# Tuning an antibody against a Streptomyces protein

The starting design was an antibody Fv directed at a DUF6415 family natural product biosynthesis protein from Streptomyces albidoflavus. Every structure and binding effect described here was computed, not measured.

Target sequence: MPTTETIEDLIEEGLRQGPVPSYVRVGQLNQAIRTEVARAIPLVTARAEHLPDTQRAEISAAIAAAERTLAGGLGDGLVSAVAHVQLLARHARTLRSYEPDAT

Starting design: VH: QVQLVQSGAEVKKPGASVKVSCRASGYTLGDDAISWVRQAPGQGLEWMGWIIYLTGGTDYSQKLQGRVTMTTDTSTNTVYMELRTLQSDDTAVYYCARETHRDGGNHYYYPMHVWGQGTTVTVSS VL: DVVMTQSPLSLPVTLGQPASISCRSSQSVLHDDDNAFLNWFQQGPGQSPRRLIYKMSNRASGVPDRFSGSGSGTDFTLKISRVEAEDVGVYYCMQDLEEPLTFGGGTKVEIK

Co-folded model of the target and the binder:
Amino acid sequence: MPTTETIEDLIEEGLRQGPVPSYVRVGQLNQAIRTEVARAIPLVTARAEHLPDTQRAEISAAIAAAERTLAGGLGDGLVSAVAHVQLLARHARTLRSYEPDAT
Amino acid sequence: QVQLVQSGAEVKKPGASVKVSCRASGYTLGDDAISWVRQAPGQGLEWMGWIIYLTGGTDYSQKLQGRVTMTTDTSTNTVYMELRTLQSDDTAVYYCARETHRDGGNHYYYPMHVWGQGTTVTVSS
Amino acid sequence: DVVMTQSPLSLPVTLGQPASISCRSSQSVLHDDDNAFLNWFQQGPGQSPRRLIYKMSNRASGVPDRFSGSGSGTDFTLKISRVEAEDVGVYYCMQDLEEPLTFGGGTKVEIK
């Protein structure tokens, strides 16, 4: 039976140290976490327009780093794929920490 | 023009440790992954593990788990591999190799794989 | 672990003649129907390995078109259409689908 996993669960899986999941699972994490990073960027961009200069600069740097990672991909083997997903997961966590409160 | 430059040859006694450096020249490591591969005399290649430079994330081959540590130094664009509790069968040439390359664009593969020149580690009593 | 088995272990060749090296994996290393996580490396005497082929059939940058890779999920072949003097050395296949990443035992190519 398939189970429903939250995006938070998937981000935590992507951040893990230790044994590497199968390449199929890495691909699933890639798709889900890429979608989450892409979703967060415009929300965080909009919030940053209303913040002090230092915090706005910090957020702009985080967005630029996330966009560089989104421009890449899984690469040509397991090691590159795991590295890519781990970087995506770090971006997702960082951007989500800047999002406005859900209301 | 992109190079990985490794530290020089080492001679060690059994039970000692060795720490091999691998410095990138011609670019900043950034979000690259670096693998370490070793080759015993007259033998094939053995993968040891990898480190993601930006995050410090590592994964080590199960054979070497507990004896190997990989680290980074962001001030010198360098990664390190330390192998502890050396035995005679750790005698090998140790290579670092770049796994991830980002050009900020539209590719899903690594157009260029860079290997270090190798570091000979000899473990003898 | 995925075991990679190469044949032959030694391959004496004549300059200008074709050469063919086989690699077999103990389990499938397919990524999808058309791609496998199978690499070929060449290591000249006293040199670092260099990547020749990635994802079964893609030549790495700077690799001459006399090198080609092919195969299926468990059986792979590296071909050199016309051997040149610089092609001597040991050739390794490697799978990078699963950890640990594993190499074949090598095929030594030498000029007779």

H: marks the binder's heavy chain and L: its light chain, each numbered sequentially. Residues without a prefix belong to the target.

The heavy chain lay against the helical residues V79, V82, A83, Q86, L87 and R90. The light chain covered Y23 and the loop around D76, and both chains reached V20.

## Mutant 1: H:G105

The first swap was G to V at position 105 of CDR-H3, where the glycine grazed A71. It was predicted neither to help nor to hurt binding. Valine made no lasting contact, so its added hydrophobic surface apparently went unused.

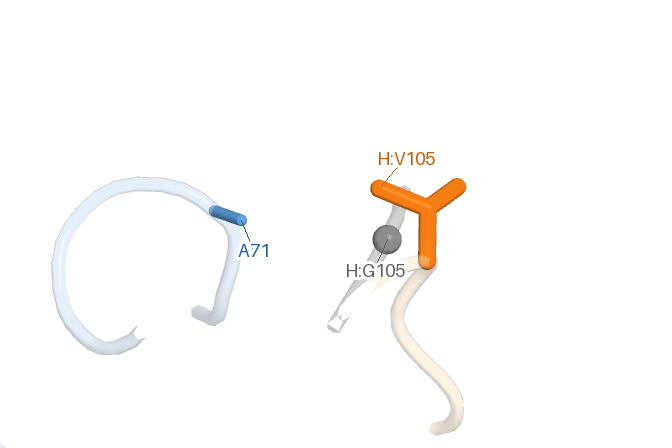
The H:G105 to V swap near A71, with the old side chain gray, the new one orange and target residues blue. The close-ups each come from a single predicted structure, whose polar contacts are dashed; the text follows the consensus of the predictions, so the two can differ.

## Mutant 2: H:I52 and H:L54

Two CDR-H2 swaps came together: I to V at position 52, which lay against A83 and Q86, and L to V at position 54, which had no regular partner. Neither this mutant nor the best design so far emerged as the better predicted binder. H:V52 kept only A83, while the backbone of H:V54 hydrogen-bonded to R90, so a loss and a gain may have cancelled.

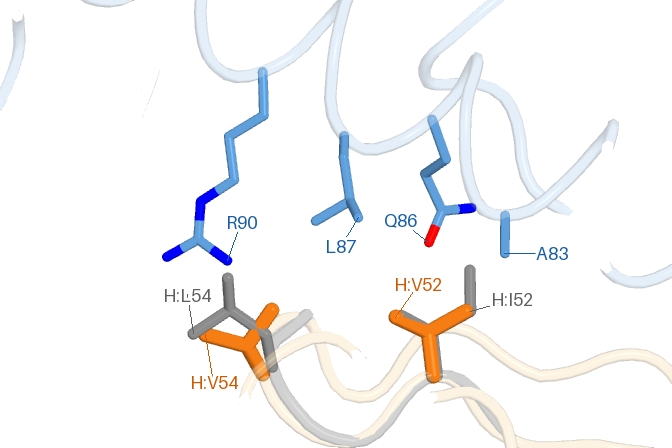
Valines at H:52 and H:54, with A83, Q86, L87 and R90.

## Mutant 3: H:I52 and L:Y54

This mutant paired I to F at heavy position 52, beside A83 and Q86, with Y to F at light framework position 54, which rested on D76. Predicted affinity stood below that of the best design so far. No reliable binding pose emerged, leaving it unclear whether the bulkier ring or the missing hydroxyl was responsible.

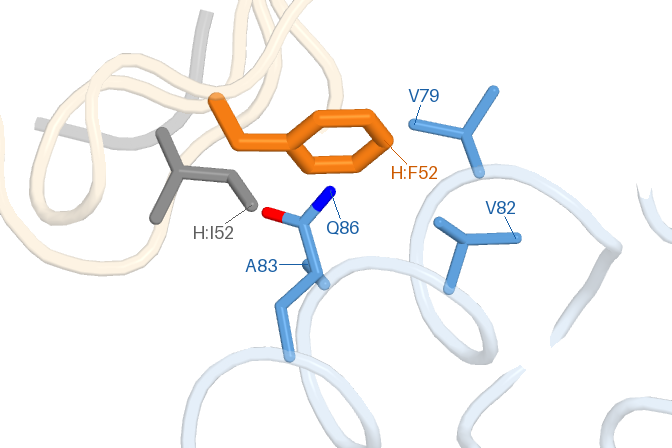
The H:I52 to F swap, with V79, V82, A83 and Q86.

## Mutant 4: H:T58

The swap was T to S at position 58 of CDR-H2, where threonine brushed Q17 and G18. The mutant was expected to bind more tightly, and it became the best design so far. Serine brushed only G18, while H:W50 gained contact with V20 and L:E99 lost L78. Removing a methyl group may have let the neighbors settle differently.

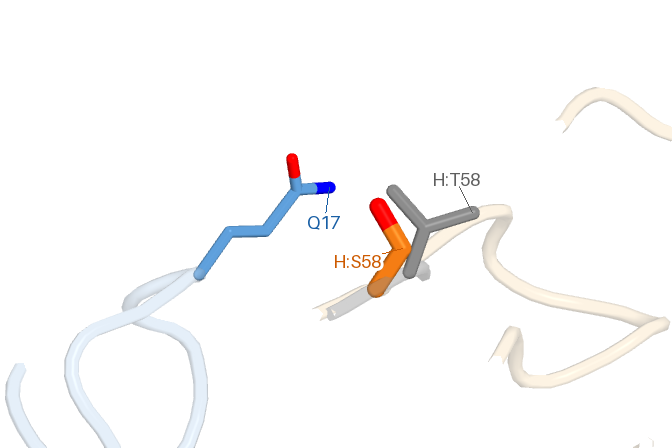
The H:T58 to S swap beside Q17.

## Mutant 5: L:L101

Next came L to Y at position 101 of CDR-L3, which lightly touched V79. Predicted binding stayed put. The pose shifted and tyrosine found no stable partner, so the larger ring seemed to offer nothing extra.

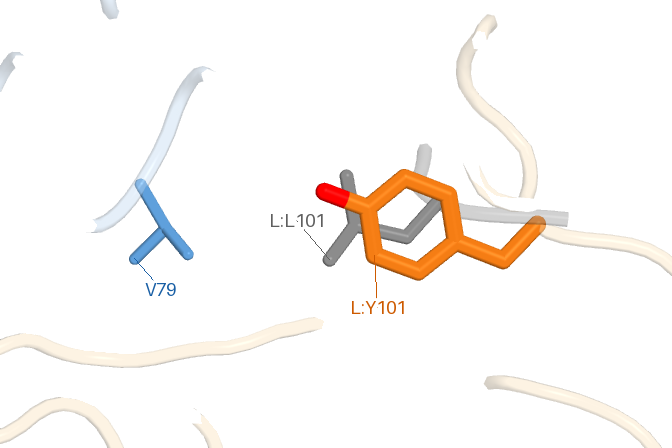
The L:L101 to Y swap near V79.

## Mutant 6: H:G105 and L:D96

Here G to Y at heavy position 105, near A71, accompanied D to N at position 96 of CDR-L3. The aspartate lay against G77 and shared a main-chain hydrogen bond with L78. The prediction flagged this mutant as probably tighter, and both swaps were carried forward.

H:Y105 only skimmed R68. L:N96 kept the L78 bond and added one to the backbone of D76. An amide can donate a hydrogen bond where a carboxylate cannot, and it removes a negative charge near D76. That is a plausible explanation, although neither swap was tested alone.

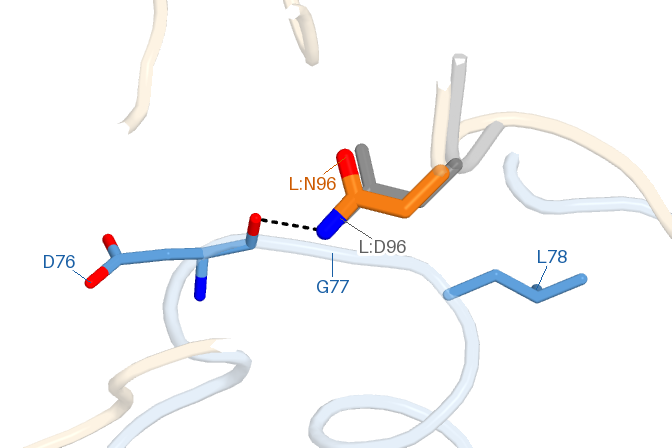
The L:D96 to N swap, with D76, G77 and L78.

## Mutant 7: H:D103

Binding was evaluated for D to P at position 103 of CDR-H3, which had no consistent target contact. The swap made no difference to predicted binding. Proline also stayed clear of the target, and the loop apparently tolerated its rigidity.

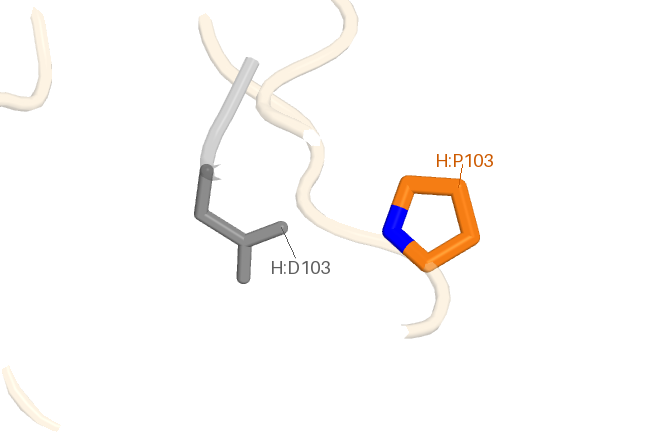
The H:D103 to P swap, with the old binder overlaid on the new pose and no target residue close enough to draw.

## Mutant 8: H:Y109 and L:N96

This mutant combined Y to V at position 109 of CDR-H3 with N back to D at light position 96. The tyrosine had covered G72, G73, G75 and S80 and hydrogen-bonded to the G73 backbone, while the asparagine bonded to D76 and L78.

Of the two designs, the better predicted binder was the best so far. Valine lost the tyrosine's contacts, and aspartate kept only the L78 bond. Either loosening of the grip on this glycine-rich stretch could explain the decline.

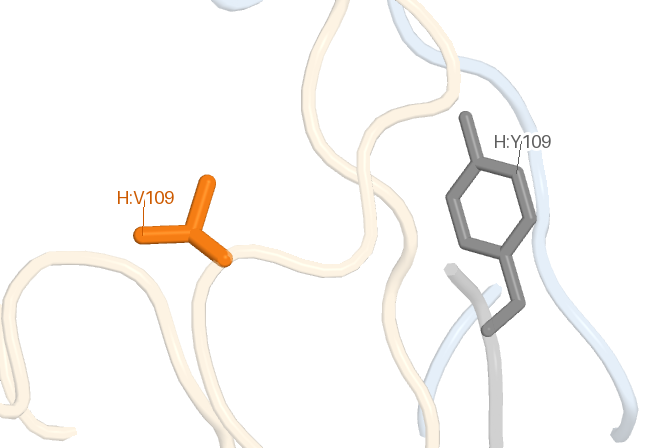
The H:Y109 to V swap, with the old binder overlaid on the new pose and no target residue close enough to draw.

## Mutant 9: H:D31

The swap was D to L at position 31 of CDR-H1, which sat against L87. Computed affinity fell below that of the best design so far. Leucine still touched L87, so the contacts did not explain the drop. A hydrophobic neighbor alone was evidently no reason to give up a polar residue.

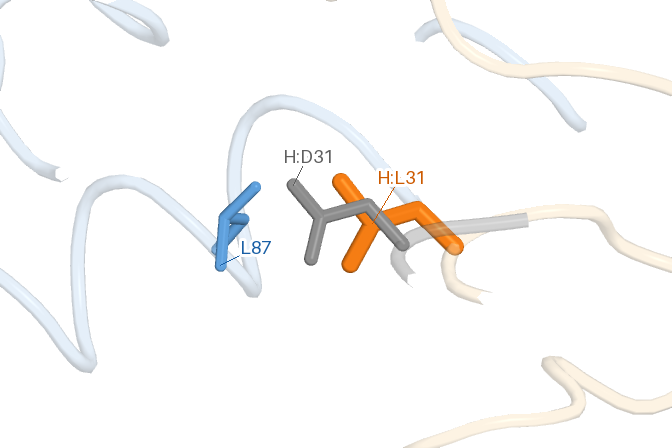
The H:D31 to L swap beside L87.

## Mutant 10: H:T55 and L:L97

Here T to N at position 55 of CDR-H2 joined L to E at position 97 of CDR-L3. The threonine hydrogen-bonded to Q86 and leaned on R90, and the leucine lay against Y23. The mutant was expected to bind far more weakly, and it could not be placed on the target with confidence. Disturbing the Q86 bond or putting a charge against Y23 could each have been costly.

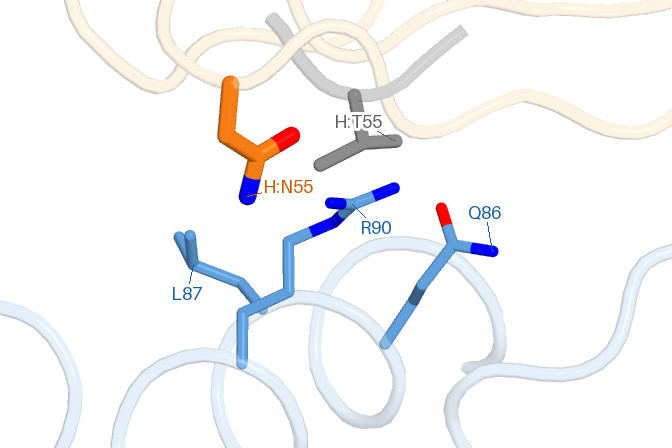
The H:T55 to N swap, with Q86, L87 and R90.

## Mutant 11: H:L54 and H:H101

The swaps were L to Y at heavy position 54 and H to Q at position 101 of CDR-H3, neither of which held the target steadily. Modelled binding remained where it was. H:Y54 reached R90 while H:Q101 stayed unengaged, suggesting that extra contact with R90 was worth little.

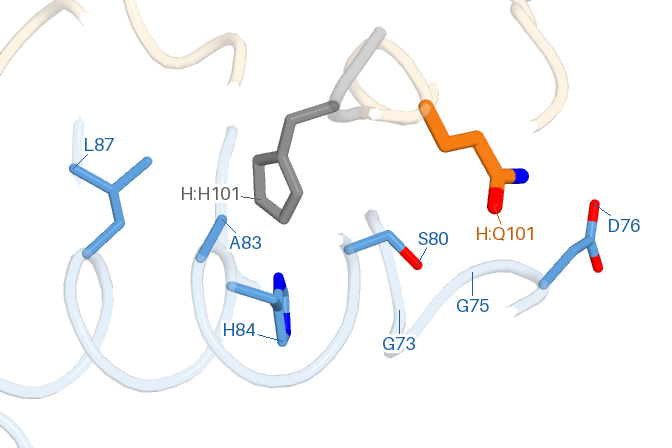
The H:H101 to Q swap, with nearby residues including D76, S80, A83 and H84.

## Mutant 12: H:Y108 and L:H31

This mutant paired Y to D at position 108 of CDR-H3, which had no steady partner, with H to Y at position 31 of CDR-L1, which rested on Y23. It was predicted to be tighter and became the best design so far.

H:D108 remained out of contact, L:Y31 lay against Y23, and L:K55 gained a hydrogen bond to the G75 backbone. A larger aromatic ring may suit Y23, but the two swaps' contributions were not separated.

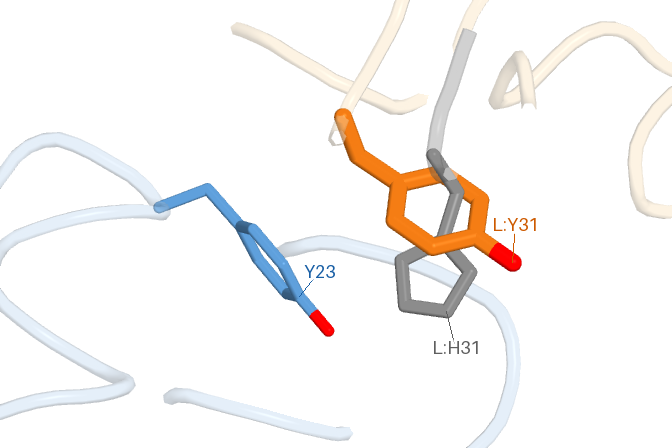
The L:H31 to Y swap beside Y23.

## Mutant 13: H:G57

Binding was evaluated for G to S at position 57 of CDR-H2, which just reached Q17 and Q86. The swap was predicted to bring neither benefit nor harm. Serine hydrogen-bonded to Q86, and H:Y105 settled against R68. An exposed hydrogen bond may gain little because it replaces bonds to water.

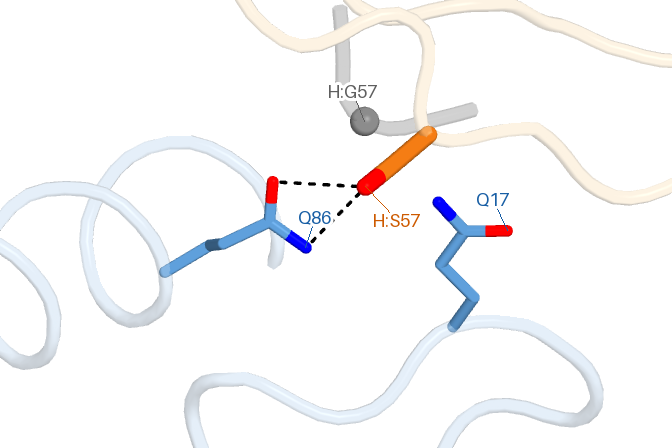
The H:G57 to S swap, with Q17 and Q86.

## Mutant 14: H:E99

The swap was E to N at position 99 of CDR-H3, which pressed against V79. Between this mutant and the best design so far, the prediction preferred the latter. Asparagine hardly reached V79, and L:K55 lost its G75 bond, although H:L54 gained L87 and H:Y109 gained G75. Glutamate's length, and perhaps its charge, seemed to matter.

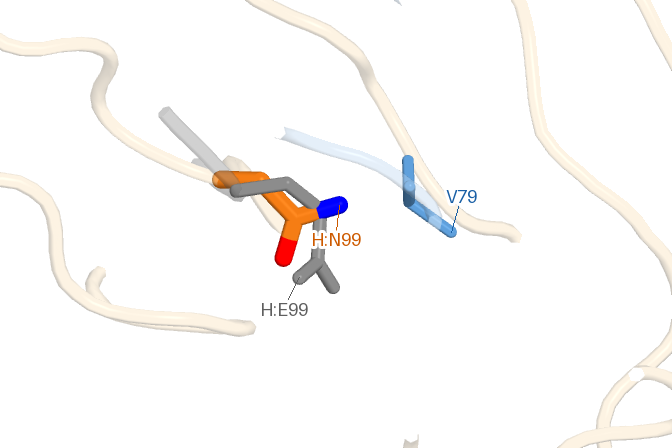
The H:E99 to N swap beside V79.

## Mutant 15: H:I34

Next was I to V at position 34 of CDR-H1, which made no sustained target contact. Predicted affinity stood level with that of the best design so far. Valine was equally uninvolved, as might be expected of a conservative change outside the contact surface.

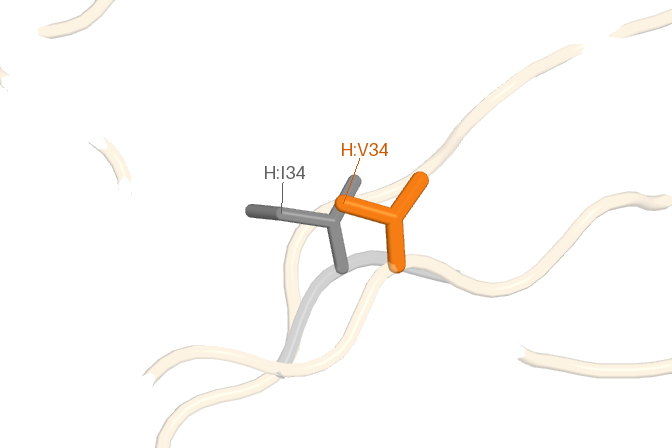
The H:I34 to V swap, with no target residue close enough to draw.

## Mutant 16: H:D59 and H:N106

Here D to Y at position 59 of CDR-H2, which touched V20, came with N to S at position 106 of CDR-H3, which had no regular partner. The mutant was expected to bind about as tightly as the best design so far.

H:Y59 spread over Q17, V20 and V82 and hydrogen-bonded to Q86, while H:S106 stayed free. H:I52 also gained V82, and the H:G57 backbone bonded to Q17. Why these additions brought no predicted gain was unclear.

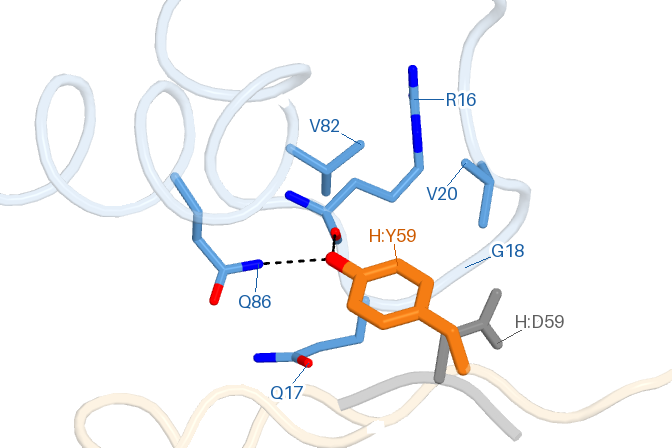
The H:D59 to Y swap, with nearby residues including Q17, V20, V82 and Q86.

## Mutant 17: H:I52 and H:N106

The swaps were I to Y at heavy position 52, against A83 and Q86, and N to E at the unengaged heavy position 106. Predicted binding went down. Tyrosine kept the same partners and glutamate found none, but L:K55 lost its G75 bond. Together with mutant 3, this suggested that aromatic rings fit poorly at H:52, though both mutants carried another swap.

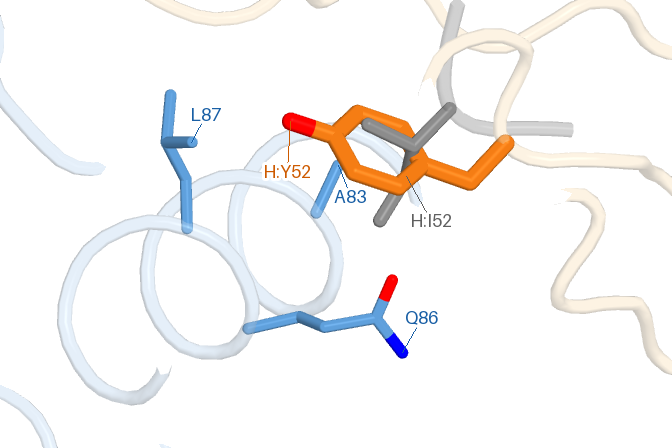
The H:I52 to Y swap, with A83, Q86 and L87.

## Mutant 18: L:F37

The swap was F to Y at position 37 of CDR-L1, whose ring lay against Y23, D76 and G77. The prediction marked it as probably looser than the best design so far. Tyrosine kept those contacts and added hydrogen bonds to Y23 and the G75 backbone. Perhaps burying the hydroxyl cost more than its bonds repaid.

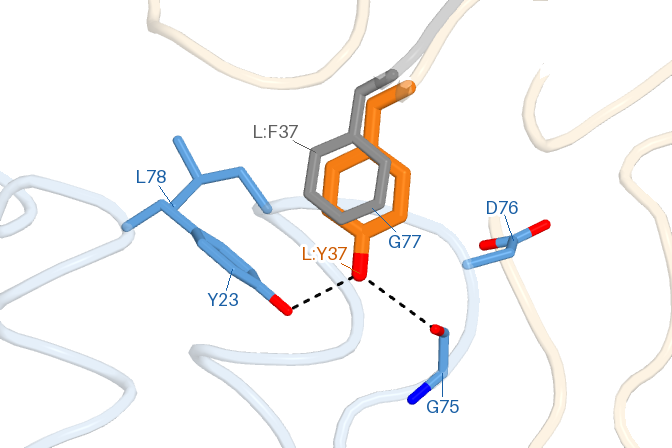
The L:F37 to Y swap, with Y23, G75, D76, G77 and L78.

## The resulting design

Mutant 12 was the best overall, with a confidently modelled interface and far better predicted binding than the start. It carried H:S58, H:Y105, H:D108, L:Y31 and L:N96.

Final design: VH: QVQLVQSGAEVKKPGASVKVSCRASGYTLGDDAISWVRQAPGQGLEWMGWIIYLTGGSDYSQKLQGRVTMTTDTSTNTVYMELRTLQSDDTAVYYCARETHRDGYNHDYYPMHVWGQGTTVTVSS VL: DVVMTQSPLSLPVTLGQPASISCRSSQSVLYDDDNAFLNWFQQGPGQSPRRLIYKMSNRASGVPDRFSGSGSGTDFTLKISRVEAEDVGVYYCMQNLEEPLTFGGGTKVEIK

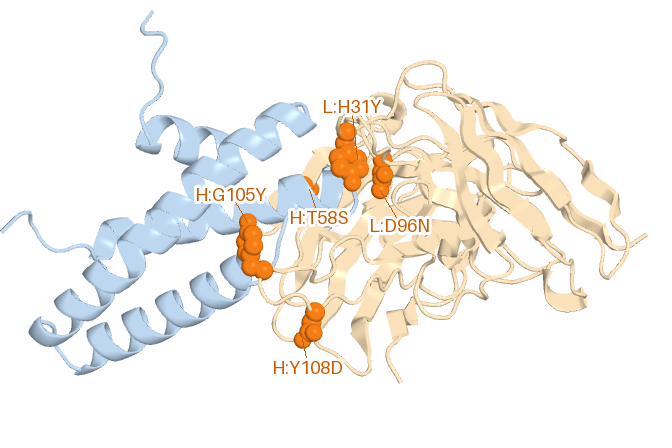
The whole final complex, with the target pale blue, the binder pale orange and the side chains that differ from the start as orange spheres.

## What this target wants

Around Y23, the predictions favored aromatic and hydrophobic side chains: L:Y31, L:F37 and L:L97. At the D76 loop, they favored hydrogen bonds to the target backbone from L:K55 and the neutral L:N96. L:Y54 lay against D76, and L:R51 formed a salt bridge with it.

Along the helix, the favored design placed H:W50 over V79 and V82, the long H:E99 and nonpolar L:L101 against V79, and aliphatic H:I52 at A83. H:T55 bonded to Q86, and H:D31 sat beside L87. H:D59 and L:E99 flanked V20, and the small serine was preferred at H:58.

The predictions argued against leucine at H:31, asparagine at H:99 and tyrosine at L:37. Paired swaps also cautioned against aromatics at H:52, trimming H:Y109, and altering H:T55 together with L:L97. Added contacts or hydrogen bonds did not by themselves ensure better predicted binding.